Mutational analysis of a nanobody designed against a DUF2493 domain-containing protein

The target was a DUF2493 domain-containing protein from Eubacteriales, possibly represented by a single domain: MRVAIIGSRSITMDAYEDMVRFIPRGASEIVSGGAEGADQLAAEYARRASLPLKVFRPDYTRGGKSAPLQRNIQIVRYSDYVLALWDGRSRGTAHVIHHCIQEYTPIHVLIIRDGKLAETLFGQEDGHLLCPSAE

The starting binder was this nanobody, numbered sequentially along its chain: QVQLVESGGGLVQSGDSLRLSCTASGRTAGILRMGWYRQAPGKRRELVADILIGGSAYYADSVKGRFTISRDNTKDTVYLQMNSLKPEDTAVYYCNALDLLGFEEYWGKGTQVTVSS

All structures and binding effects described here were predicted by computation, and none was measured.

Following Ala29→Met in CDR1, the binder was predicted to bind about as strongly as before. Alanine had made no steady target contact, and the longer methionine only grazed target Glu135. The starting design remained the template, the best design so far and the basis for the next step.

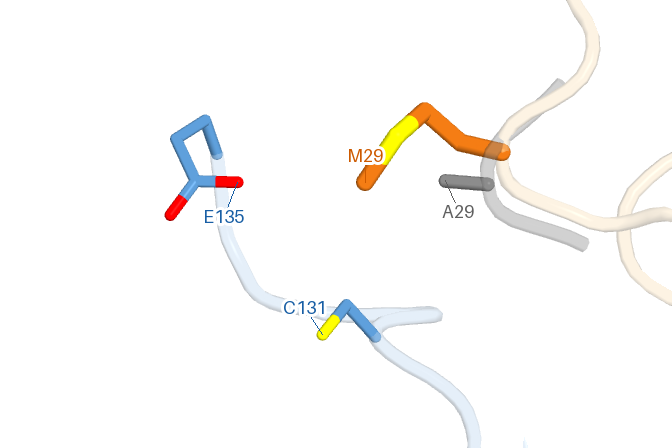
Ala29→Met, with the old side chain in gray, the new one in orange and target Cys131 and Glu135 in blue. Dashes in these pictures mark polar contacts in a single prediction; only those that persist from model to model count as bonds in the text.

The variant Leu32→Asp/Gly55→Trp had far lower predicted affinity than the template and was discarded. In CDR1, Leu32 had packed against target strand residues Trp86 and Leu121, while Gly55 in CDR2 had brushed target Glu119. The variant could not be placed reliably on the target. A charge against a hydrophobic patch or a bulky ring in place of glycine could each have been responsible.

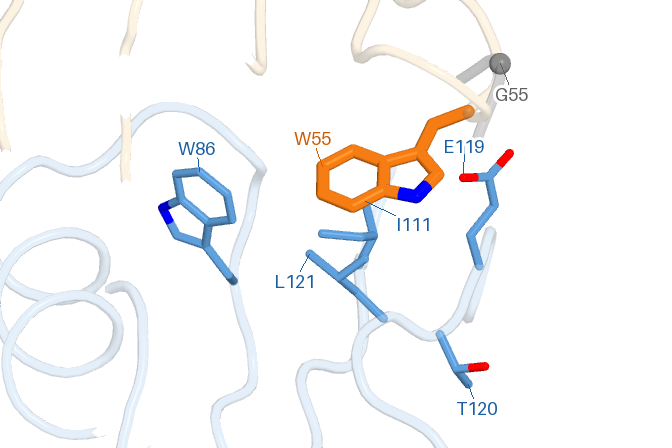
Gly55→Trp with target Trp86, Ile111, Glu119 and Leu121.

The consequence of Leu52→Ile in CDR2 was improved predicted binding. Leucine had rested on target Ile111, whereas isoleucine also reached target Arg113 and Glu119, and binder Ser56 gained a hydrogen bond to that glutamate. Branching closer to the backbone probably fitted these strands better while keeping the position hydrophobic. This variant became the template.

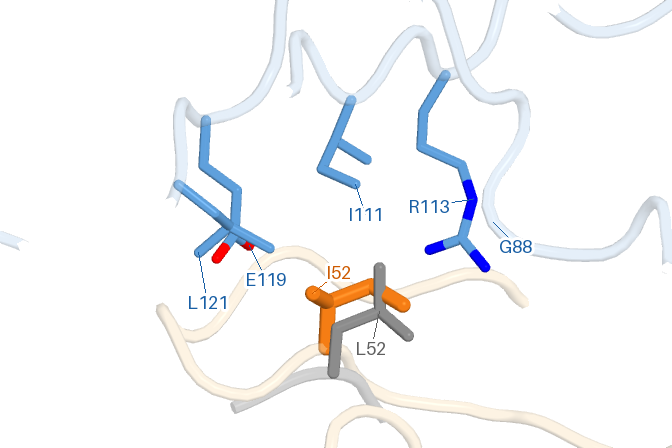
Leu52→Ile with target Ile111, Arg113 and Glu119.

When the binder carried Phe103→Gln in CDR3, its computed affinity fell sharply, and the template was kept. The phenyl ring had lain against target helix residues Ala94, His95 and His98. Glutamine still met both histidines and hydrogen-bonded to the Ala94 backbone, but binder Leu100 lost its packing on target Ala94, as did binder Leu32 on target Leu121. A flexible polar side chain appeared to be a poor substitute for a broad aromatic face.

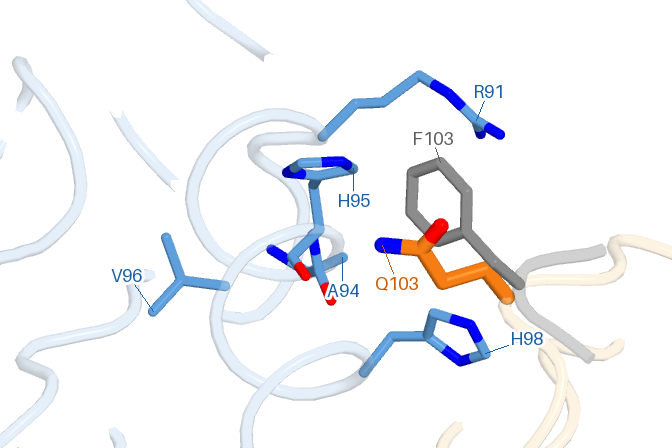
Phe103→Gln with target Ala94, His95 and His98.

With Ser56→Asp/Phe103→Leu, the binder ended up with much worse predicted binding, and neither mutation was retained. Ser56 in CDR2 had hydrogen-bonded to target Glu119 through both backbone and side chain. No dependable model of the new complex emerged. Aspartate may have repelled that glutamate, and leucine may have covered the target helix less well than phenylalanine.

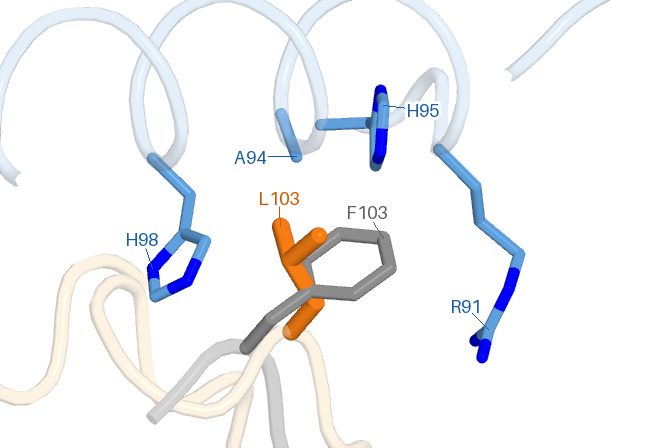
Phe103→Leu with target Ala94, His95 and His98.

Under Arg33→Trp/Glu105→Trp, expected affinity went down steeply, leaving the template unchanged. Arg33 in CDR1 had hydrogen-bonded to the backbone of target Gly88, and Glu105 in CDR3 had formed a salt bridge with target Arg91. The variant's binding mode was uncertain, so the loss of these polar links could not be distinguished from crowding by two large rings.

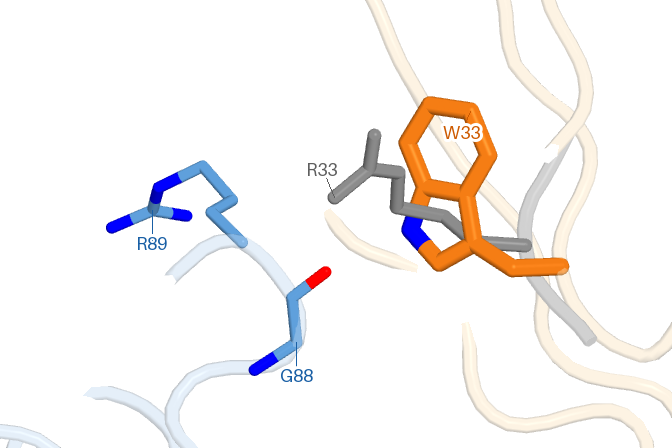
Arg33→Trp with target Gly88 and Arg89.

Following Arg33→Tyr/Ser56→Leu, the binder was predicted to bind far more weakly, and the pair was dropped. The step removed side chains that had hydrogen-bonded to target Gly88 and Glu119, respectively. Those losses were a plausible cause, although the new residues could not be positioned with confidence.

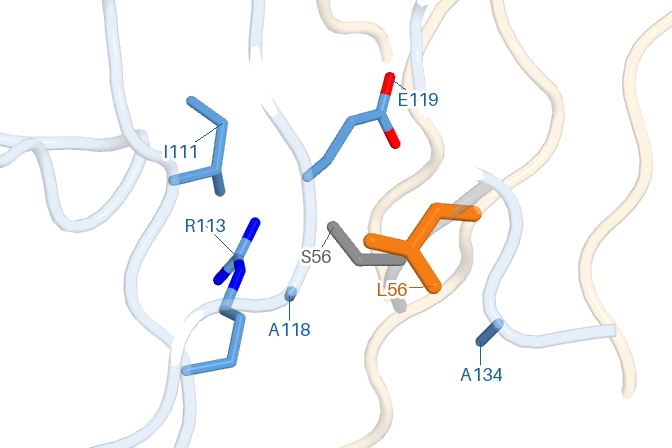
Ser56→Leu with target Arg113, Ala118 and Glu119.

The variant Ser56→Thr/Phe103→Asn showed much lower computed affinity than the template and was set aside. Threonine packed against target Arg113 and kept a side-chain hydrogen bond to target Glu119, but the backbone bonds from binder positions 55 and 56 to that glutamate disappeared. Asparagine retained only target His98 among the phenylalanine's partners. Both the CDR2 and CDR3 changes may therefore have contributed.

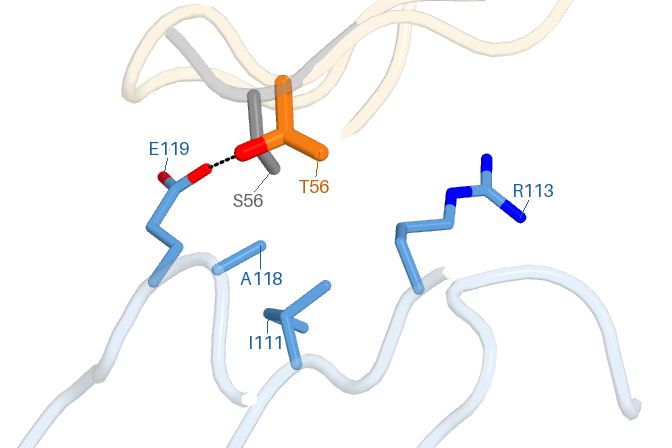
Ser56→Thr with target Arg113, Ala118 and Glu119.

The result of Ala29→Met/Tyr58→Ser was better predicted binding, and both mutations entered the template. Tyr58 in CDR2 had only skimmed target Arg113. The smaller serine packed against it and hydrogen-bonded to target Arg89, while binder Ser56 gained packing on target Glu119. Met29 made no steady contact and had been neutral alone, which suggested that a compact hydroxyl group suited the two arginines, though Ser58 was not tested separately.

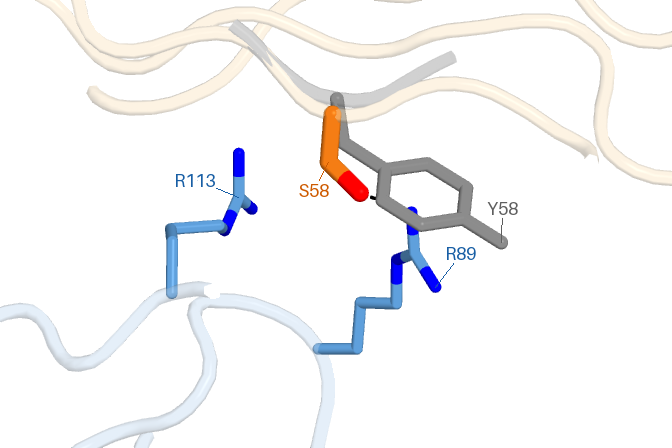
Tyr58→Ser with target Arg89 and Arg113.

When the binder carried Ser56→Tyr/Tyr59→Phe in CDR2, its modelled affinity fell greatly, and the template stood. Tyr56 packed against target Arg113, Ala118 and Glu119 and kept its backbone bond to Glu119. However, the serine's side-chain bond to that glutamate was lost, as was the backbone bond from binder Gly55. Position 59 had no steady target contact in either form. Bulk at position 56 may have disturbed the loop, but an indirect effect of Phe59 could not be excluded.

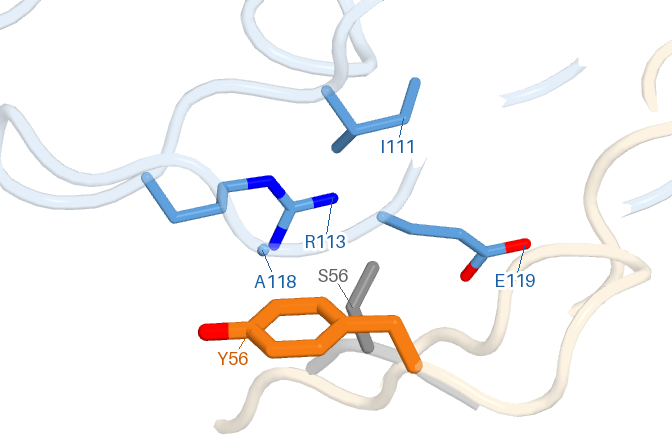
Ser56→Tyr with target Arg113, Ala118 and Glu119.

As for Ala57→Pro in CDR2, the binder was expected to bind about as well as before. Both residues made only glancing contact with target Arg113. Changes elsewhere may have offset one another: for example, binder Ser56 gained a hydrogen bond to the backbone of target Ala118, while binder Gly55 lost its bond to target Glu119. Proline was not carried forward.

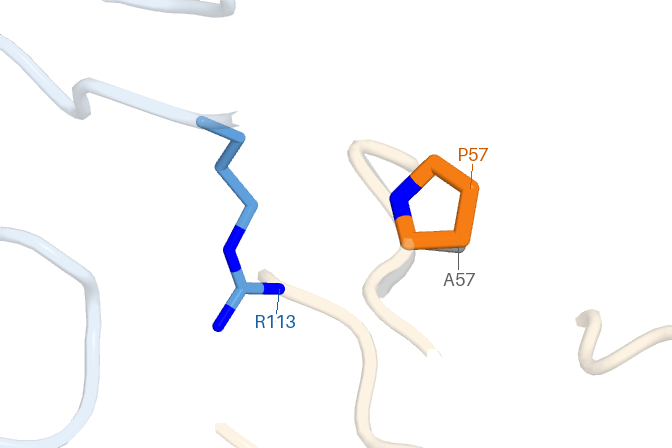
Ala57→Pro with target Arg113.

Under Arg33→Tyr alone, predicted affinity went down, so arginine was retained. Tyrosine lay against target Gly88 without the hydrogen bond to its backbone, and neighbouring binder Leu32 lost its packing on target Trp86 and Leu121. The arginine's bond to this target loop may thus have helped to seat CDR1 on the hydrophobic patch.

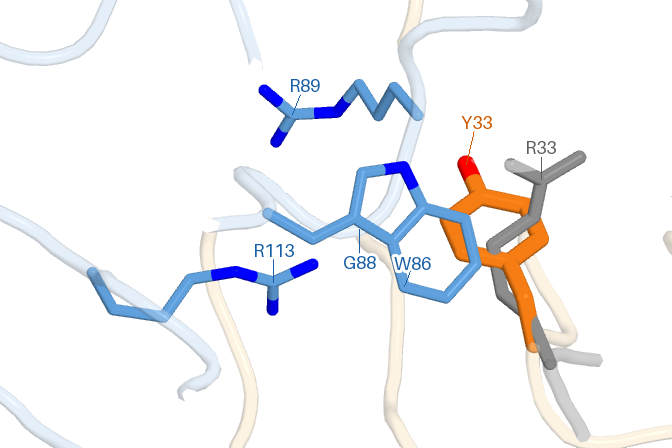
Arg33→Tyr with target Trp86, Gly88 and Arg89.

Following Asp50→Leu in CDR2, the binder was computed to bind more weakly, and the mutation was rejected. Aspartate had formed salt bridges with target Arg89 and Arg113. Leucine merely packed against the former, which also lost its hydrogen bond with binder Ser58. New contacts elsewhere, including binder Ile52 on target Leu121, apparently did not compensate for removing the negative charge between two arginines.

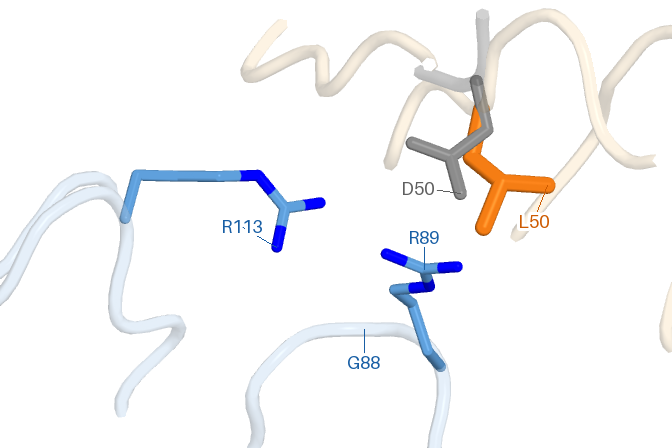
Asp50→Leu with target Arg89 and Arg113.

The CDR3 variant Leu100→Phe had lower predicted affinity than the template and was not adopted. Phenylalanine preserved the packing on target Ala94 and Ile97 and the backbone hydrogen bond to target His98, and additionally reached target Trp86. Binder Ile52 lost its packing on target Arg113, but the contacts did not clearly explain the decline.

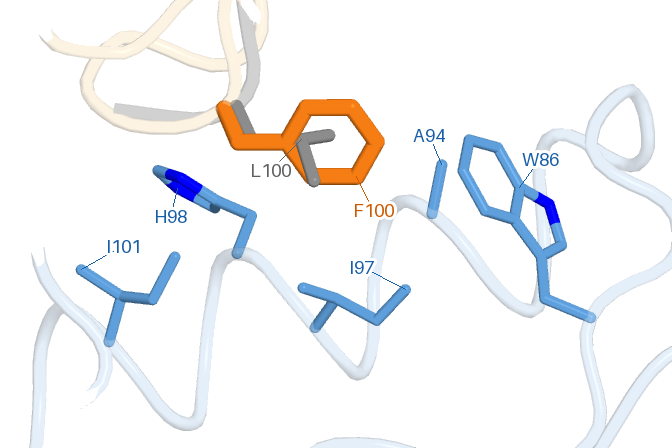
Leu100→Phe with target Trp86, Ala94, Ile97 and His98.

The effect of Leu100→Ile was stronger predicted binding, and this variant became the template. Isoleucine kept the leucine's contacts and added packing on target His98 and Ile101. Binder Leu101 also gained packing on target Ile101, as did binder Ile53 on target Leu130. Together with the phenylalanine result, this suggested that shape mattered more than size against this helix.

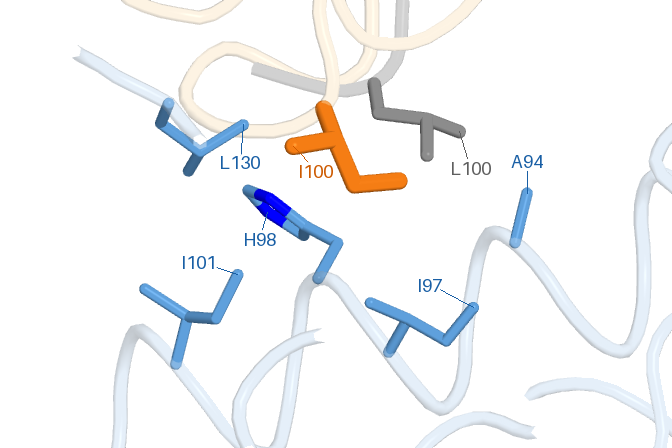
Leu100→Ile with target Ala94, Ile97, His98 and Ile101.

When the binder carried Gly30→Leu in CDR1, its expected affinity held steady, and the template was unchanged. Glycine had lightly touched target Leu130, whereas the new leucine packed against target Phe122, as did binder Leu32. Binder Ile53 shifted from target Leu130 to Leu121. Hydrophobic contacts seemed to have been redistributed without net benefit.

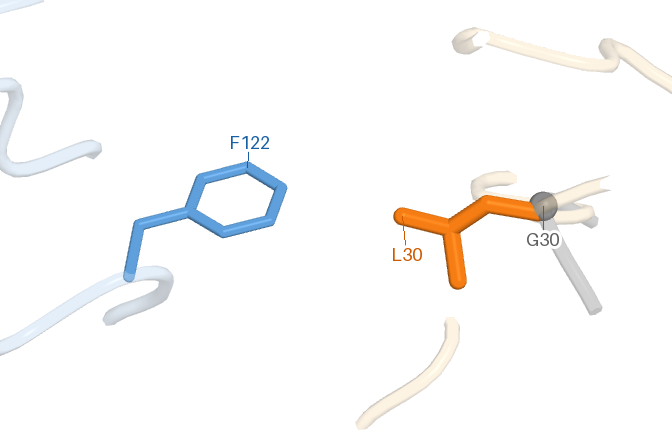
Gly30→Leu with target Phe122.

The best design overall carried Ala29→Met/Leu52→Ile/Tyr58→Ser/Leu100→Ile, had a confidently modelled interface and was predicted to bind far better than the starting nanobody: QVQLVESGGGLVQSGDSLRLSCTASGRTMGILRMGWYRQAPGKRRELVADIIIGGSASYADSVKGRFTISRDNTKDTVYLQMNSLKPEDTAVYYCNALDILGFEEYWGKGTQVTVSS

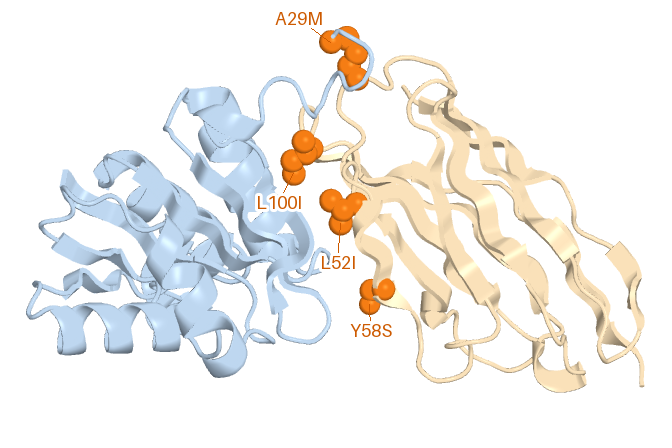
The final complex, with the target in pale blue, the binder in pale orange and side chains differing from the start as orange spheres.

Overall, the predictions favored well-fitted hydrophobic side chains against the target helix spanning Ala94 to Ile101: isoleucine at binder position 100, supported by Leu101, and phenylalanine at 103. On the target strands they favored isoleucine at binder position 52 against Ile111, while binder Leu32 and Leu98 covered target Trp86. The preferred polar arrangement placed binder Asp50 and a small Ser58 beside target Arg89 and Arg113, binder Arg33 at the backbone of target Gly88, and the compact binder segment Gly54 to Ser56 around target Glu119.

The predictions disfavored glutamine at binder position 103, an aromatic ring at 33 or 100, and a hydrophobic replacement for the charge at 50. Every variant that replaced binder Ser56 also fared far worse, as did those altering Leu32, Gly55 or Glu105, although each carried a second mutation. The predicted gains came with modest changes of shape that left the existing polar contacts in place.